A nanobody against a toxin co-regulated pilus biosynthesis Q family protein

The starting design is a nanobody (VHH) that sits against its target mainly through CDR2 and the neighbouring framework. The target is a toxin co-regulated pilus biosynthesis Q family protein from Xanthomonadaceae, or possibly one domain of it.

Target sequence: MNRLSDVTHAIPLQQTHVYQSSPTDSTLKGLLTRWAKDGGMTLSYLHPNDYTLYVPVGDIRTTSIVEAAAELSRAYAGQGVVVSVEKSRIIVSVAGGSTDVEPLPAAGIAPMSPTPAR

Starting design: EVQLVESGGRLVRTGGSLRLSCAASGFTSSIDNMGWFRQAPGKEREVVAAIEVDSGDAWHADSVKGRFTISRDNAKNTVYLQMNSLKPEDTAVYYCAAGVHSSSTDRFHEYWGQGTQVTVSS

A model of the two together, with the target as the first chain:
């Protein structure tokens, strides 16, 4: 477009994202961190393990984070992983237990005190 | 070197209390989550409790809910498991685990301790 139009048009204000794996995703936690960021959500990862992505994860493609979480839960059910969504929060937990999640005054967690590995 | 060292396991009587500690050392700044597993003789290892270090959000297995509490000490990268109302079926080796994001490699790594024995006598 070599020049701007003489008129303006309304564009829809939508926060629609397609939840799917990307070639740059390597683990479940990494994928969910990206999905949370893309969807304007926070992630609460209440599992002591992370997991590599594998074939069933590559089949996930949806605009619904609730559907995406359900598909992930199915894919990792053998590991006891449960992925759920509560309002603007994605929660990763373990089957056969319960969570105690702190309310946040604003979405987001300040990352890290980076210390270089030596 | 990166290490997780559990401590506090011992013999206690039914109804007693015990506190386990897991000290993390040699880690860079990003321990994302930690948890406690246990393995009784002849049984598969099972997760007992987990915590996201930054938020303090926690998870407990139904079998220990109301009796065990996971907590943390941010200043020392230490996680605790307070175990109350102990039962003989809580007898197991208890293992600490940590998930760590390495900023230098941009990779997520899992680490495990050597285990500490808890024995609950009737």
């Amino acid at each position: 477009m070599n020049r701007l139009s003489d008129v303006t048009h309304a564009i829809p204000l939508q926060q629609t994202h397609v939840y799917q794996s990307s070639p740059t995703d390597s683990t479940l936690k990494g994928l969910l961190t990206r999905w949370a960021k893309d969807g304007g959500m926070t992630l609460s990862y209440l599992h002591p393990n992370d997991y590599t992505l594998y074939v069933p994860v590559g089949d996930i493609r949806t605009t619904s984070i609730v559907e995406a979480a359900a598909e992930l839960s199915r894919a990792y059910a053998g590991q006891g992983v449960v992925v759920s969504v509560e309002k603007s929060r994605i929660i990763v937990s373990v089957a056969g237990g319960s969570t105690d999640v702190e309310p946040l005054p604003a979405a987001g967690i300040a990352p890290m005190s980076p210390t270089p590995a030596r | 070197e990166v290490q997780l060292v559990e401590s506090g396991g011992r013999l206690v009587r039914t109804g007693g209390s015990l506190r386990l500690s897991c000290a993390a050392s040699g880690f860079t700044s990003s321990i994302d989550n930690m948890g406690w597993f246990r393995q009784a003789p002849g049984k598969e290892r099972e997760v007992v409790a987990a915590i996201e270090v930054d938020s303090g959000d926690a998870w407990h297995a139904d079998s220990v809910k109301g009796r065990f509490t996971i907590s943390r000490d941010n200043a020392k990268n230490t996680v605790y498991l307070q175990m109350n109302s102990l039962k003989p079926e809580d007898t197991a080796v208890y293992y600490c685990a940590a998930g760590v994001h390495s900023s230098s490699t941009d990779r997520f790594h899992e680490y495990w301790g050597q285990g500490t024995q808890v024995t609950v006598s009737s």

Residues are numbered sequentially along each chain, without an antibody numbering scheme. All structures and changes in binding described here are computed predictions, and none has been measured.

In CDR2, binder W59 lies against target L46, V94, G97 and S98, while binder E52 and D57 meet the target strand around S44. Binder A58, H60 and D62 form backbone-to-backbone hydrogen bonds with target D100, S98 and G96, respectively, and the binder's framework residues F37 and V47 cover target P48. From CDR1, D32 forms a salt bridge with target K29, and from CDR3, F108 touches target D50. Every mutation is made in the binder, and each variant is compared with its parent, the best design so far.

W59Y ranks worse than the starting design. The tryptophan spreads its ring over the target surface and donates a hydrogen bond to the backbone of target V94. Tyrosine is smaller and holds its donor elsewhere, so it probably cannot do both jobs, although the variant has no reliable pose in which to check this.

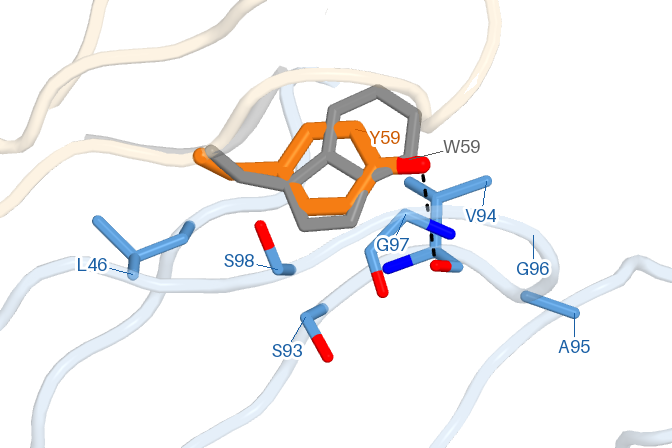
W59Y beside target L46, V94, G97 and S98, with the old side chain in gray, the new one in orange and target residues in blue. In every panel, a dashed line is a polar contact in that particular model; only those that persist from model to model count as bonds in the text.

S29Y leaves predicted binding essentially unchanged. Neither serine nor tyrosine keeps a contact with the target from this CDR1 position. Elsewhere, binder A50 gains packing against target L46 and binder E52 loses its hydrogen bond to the target Y45 backbone, with no evident net effect.

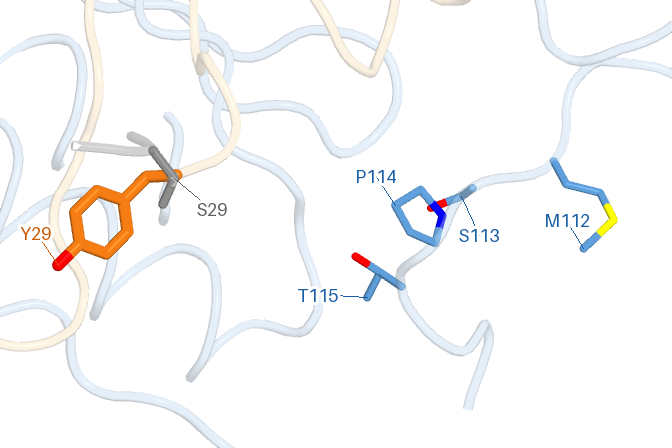
S29Y with target residues M112 to T115.

G99A, in CDR3, is predicted to weaken binding greatly. The glycine has no lasting contact with the target and the variant cannot be placed with confidence, so contacts do not explain the loss. The loop may need a backbone shape that only glycine adopts easily, or may have no room for a methyl group.

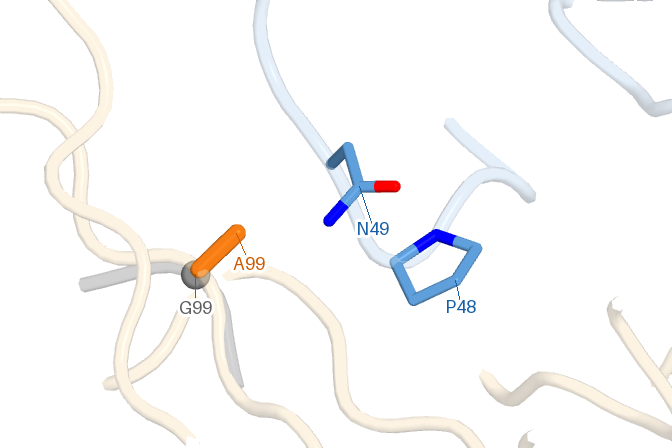
G99A laid onto the parent's pose, with target P48 and N49.

With D32T, the ranking stays about the same. The salt bridge to target K29 gives way to a hydrogen bond from threonine to the same lysine, alongside small contact changes in CDR2. A negative charge thus seems dispensable here, perhaps because water competes for an exposed ion pair.

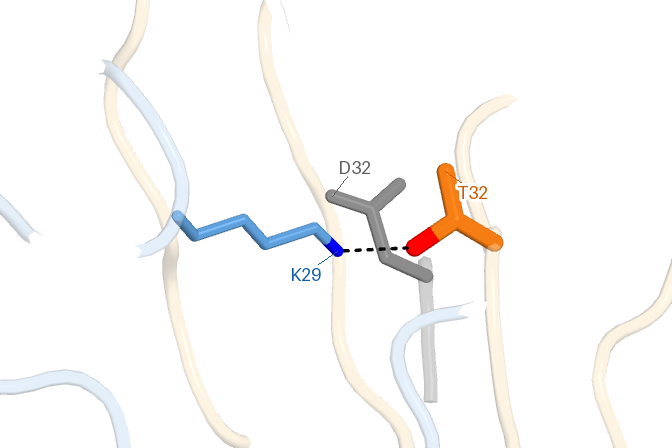
D32T beside target K29.

D57M underperforms in silico. In the parent, this CDR2 aspartate hydrogen-bonds to target S44 and the backbone of target E102, and rests against target L46 and V101. Methionine is a poor substitute for a carboxylate as a hydrogen-bond acceptor, which may be why the variant finds no dependable pose.

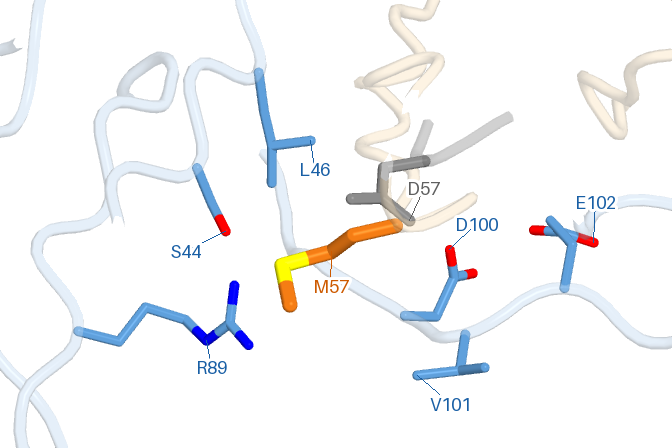
D57M among target S44, L46, R89, V101 and E102.

D32Y outperforms the starting design in silico and becomes the parent. Tyrosine gives up the salt bridge but still packs against target K29, and a ring may suit the lysine's long hydrocarbon stem better than a short acid does. The pose also moves: binder D57 trades contact with target L46 for target R89, and binder V47 and E52 give up links to target V94 and Y45. The benefit may therefore not be entirely local.

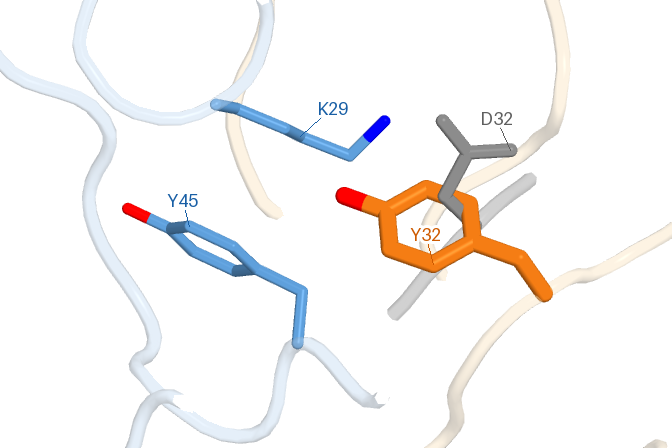
D32Y beside target K29 and Y45.

Adding D54F in CDR2 makes no appreciable difference to predicted binding. The aspartate has no stable partner on the target, whereas phenylalanine reaches target P105 and P111 in a shifted pose, and binder M34 and V53 meet target M112. These target residues lie in a proline-rich tail that is probably flexible, so touching it may be worth little.

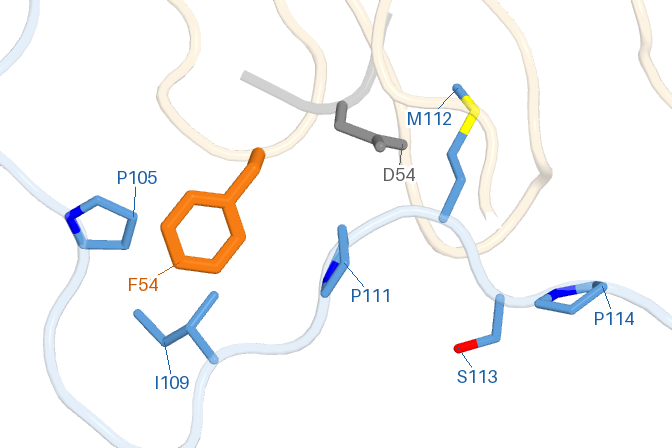
D54F with target P105, I109, P111 and M112.

D57R ranks far worse than the parent. By now the aspartate has a salt bridge to target R89 as well as its hydrogen bonds to target S44 and E102. The variant's placement is uncertain, but arginine would put a long, positive side chain beside another and remove the acceptors those bonds use.

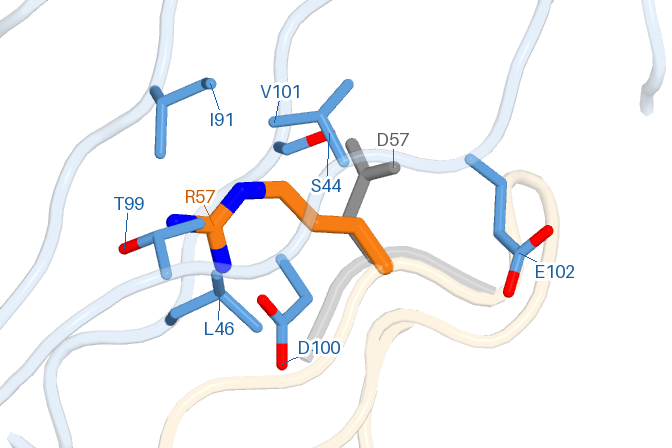
D57R laid onto the parent's pose, with target S44, L46, V101 and E102.

Predicted binding is sharply reduced by A50D. The alanine, at the start of CDR2, only grazes target L46, and no trustworthy pose emerges with aspartate. A likely cause is the cost of pulling a charge out of water and enclosing it next to a leucine.

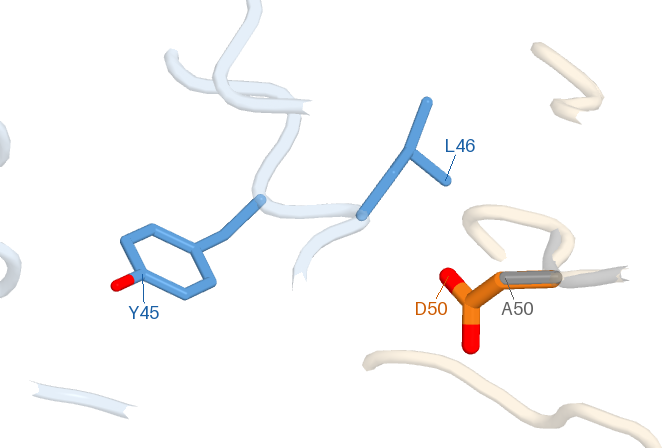
A50D laid onto the parent's pose, with target Y45 and L46.

D54L ranks about level with the parent. Leucine touches target P111 where aspartate has no lasting contact, and the pose shifts so that binder F27 lies along target M112, S113 and P114. As with phenylalanine, more contact with the tail brings no predicted advantage.

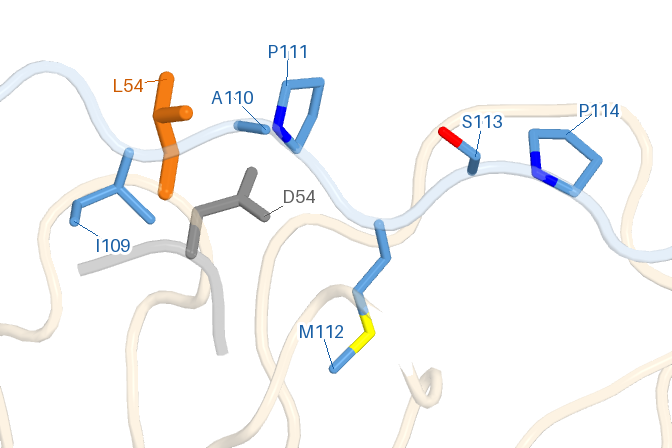
D54L with target residues I109 to P114.

F27L + D54E leaves predicted binding much as it is. Neither position, one in CDR1 and one in CDR2, holds on to the target before or after, although binder E52 picks up contact with target L46. Both mutations keep the general character of the side chain, and together they appear to be tolerated.

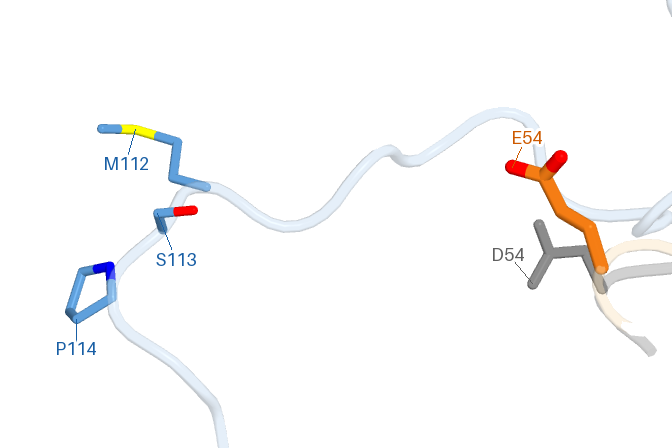
D54E with target M112, S113 and P114.

E52F underperforms by a wide margin in silico. The glutamate sits against target S44, close to where binder D57 is anchored, and the variant yields no convincing pose. A bulky, rigid ring may crowd this site, or the glutamate's polar end may be needed there.

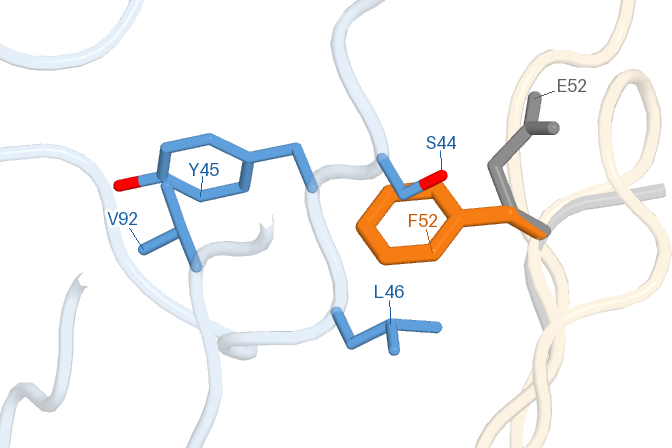
E52F laid onto the parent's pose, with target S44, Y45, L46 and V92.

For Y32F + D54F, predicted binding is about unchanged. In a shifted pose, binder F32 rests against target K29 as the tyrosine does, and binder F54 again reaches target P111. Since D54F alone is also neutral, the result suggests that the tyrosine's hydroxyl adds little and its ring is the useful part.

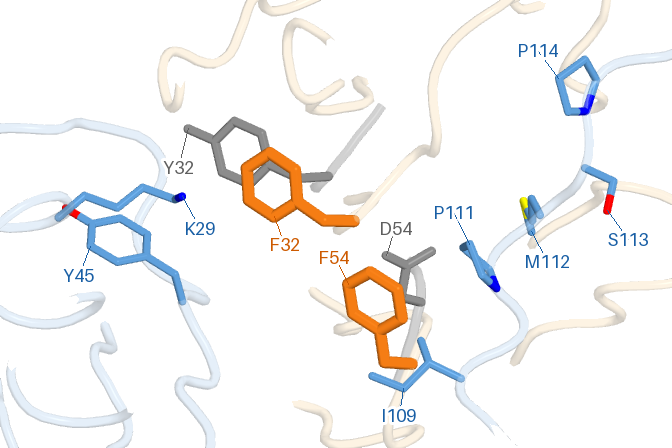
Y32F + D54F with target K29, Y45, P111 and M112.

D57S is predicted to weaken binding severely. Serine is small and polar, so crowding is an unlikely cause. It has no charge to pair with target R89 and is probably too short to link target S44 and E102 as aspartate does, though the variant's own contacts cannot be modelled reliably.

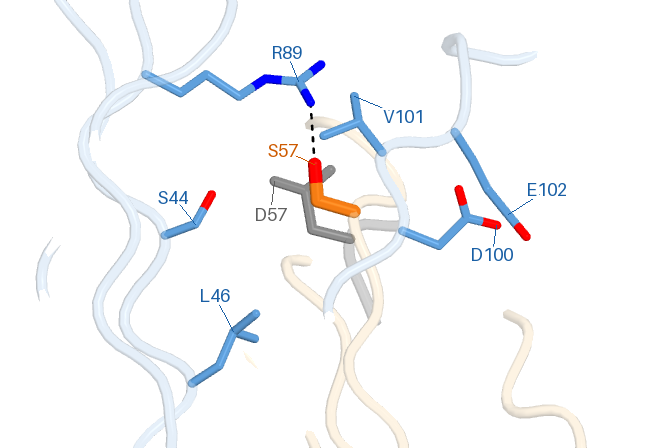
D57S among target S44, R89, V101 and E102.

I51V ranks neither clearly better nor clearly worse. Both side chains just brush target L46. Nearby, binder N33 gains a hydrogen bond to the target H47 backbone, and binder E52 settles against target Y45 and L46. These additions do not move the ranking, and the parent still carries only D32Y.

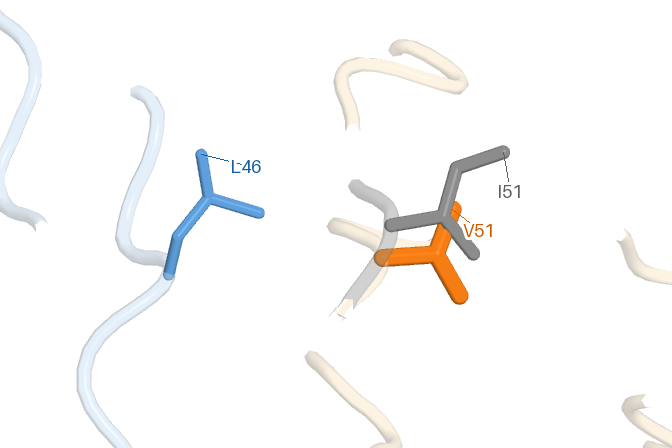
I51V beside target L46.

S55I improves predicted binding and is carried forward with D32Y. This CDR2 serine only skims target S44, R89 and E102, whereas isoleucine packs against T42 and S44 on the target's strand. The larger nonpolar side chain plausibly fills space that serine leaves open, including that beside the threonine's methyl group. The pose shifts too, bringing binder F27 and M34 onto the target's tail, though similar contacts did not help earlier variants.

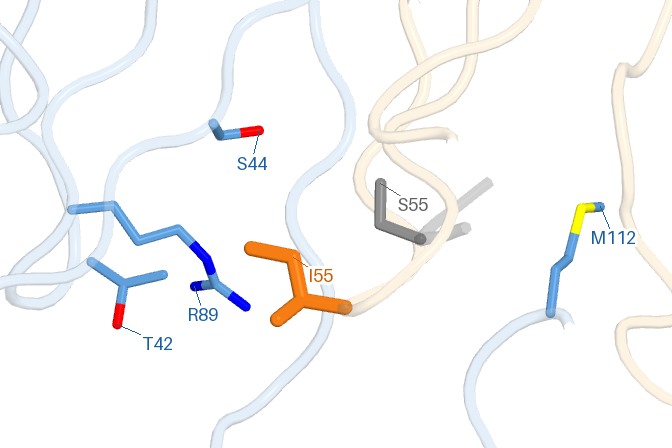
S55I with target T42, S44, R89 and M112.

On this parent, D57F ranks far worse. Phenylalanine can supply neither the salt bridge to target R89 nor the hydrogen bonds to target S44 and E102, and the variant has no well-defined pose. With methionine, arginine and serine also losing ground, the simplest inference is that the site favors a compact, negatively charged acceptor.

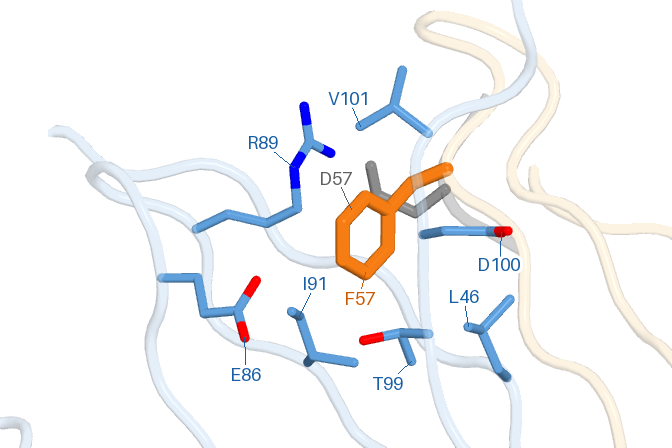
D57F among target L46, R89, D100 and V101.

I55L + F108D is predicted to strengthen binding, and the pair is kept in the new parent. Leucine retains the packing against target T42 and S44 and extends it to target R89. In CDR3, F108 has come to lie against target K29 in the preceding parent; the aspartate touches target N49 instead, and binder H101 gains a hydrogen bond to that lysine. Binder F27 and M34 let go of the tail. A better fit at position 55, a rearranged CDR3 or both could be responsible, since neither mutation is tested alone.

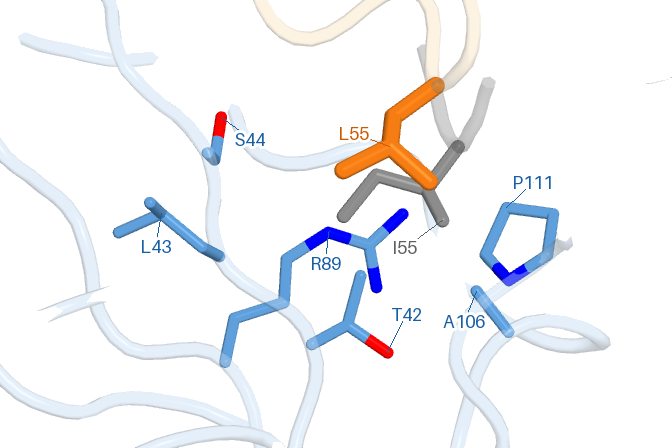
I55L with target T42, L43, S44 and R89.

Y32D, which restores the starting residue, reduces predicted binding, so the tyrosine stays. Aspartate recovers the salt bridge to target K29 but loses the ring's packing against target K29 and Y45. The hydrogen bonds from binder N33 to the target H47 backbone and from binder H101 to target K29 also disappear. The ring may help hold its neighbours in place as well as making contacts of its own.

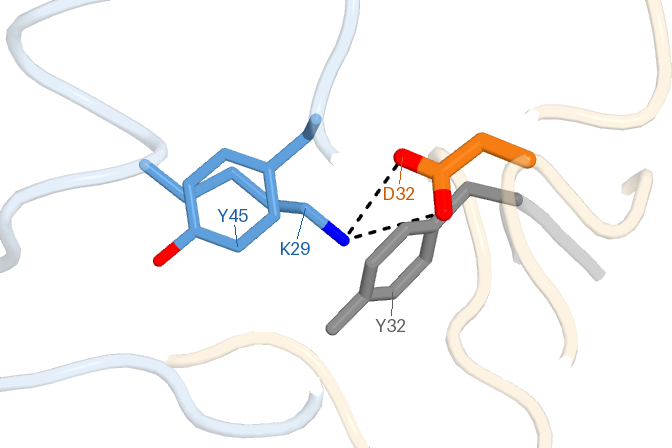
Y32D beside target K29 and Y45.

The best design overall is the starting nanobody with D32Y + S55L + F108D. It ranks far better than the start, and its interface is predicted with confidence.

Final design: EVQLVESGGRLVRTGGSLRLSCAASGFTSSIYNMGWFRQAPGKEREVVAAIEVDLGDAWHADSVKGRFTISRDNAKNTVYLQMNSLKPEDTAVYYCAAGVHSSSTDRDHEYWGQGTQVTVSS

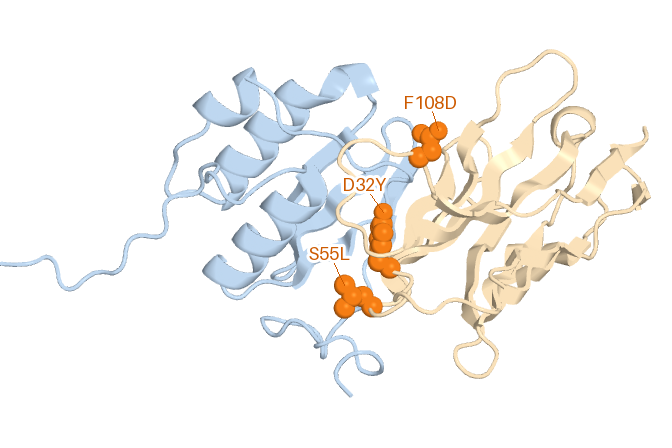
The whole final complex, with the target in pale blue, the binder in pale orange and the side chains that differ from the start as orange spheres.

The predictions favor a binder anchored by CDR2 and the adjoining framework. Position 57 calls for aspartate, which ties together target S44, R89 and the E102 backbone. Position 59 prefers tryptophan to tyrosine for covering target L46 and V94 and bonding to the V94 backbone. Around them, the final design keeps the backbone hydrogen bonds from binder A58, H60 and D62, and the packing of binder F37 on target P48.

Beyond that core, the predictions favor an aromatic ring at binder position 32, against target K29 and Y45, and a branched nonpolar side chain at position 55, against target T42 and S44. Aspartate at binder position 108, beside target N49, is supported only in combination with L55.

They disfavor replacing binder D57, putting an acid at position 50, putting a large ring at position 52, or enlarging G99 even to alanine. The mutations tried at binder positions 27, 29, 51 and 54 make little difference, and extra contact with the target's proline-rich tail is by itself no sign of better predicted binding.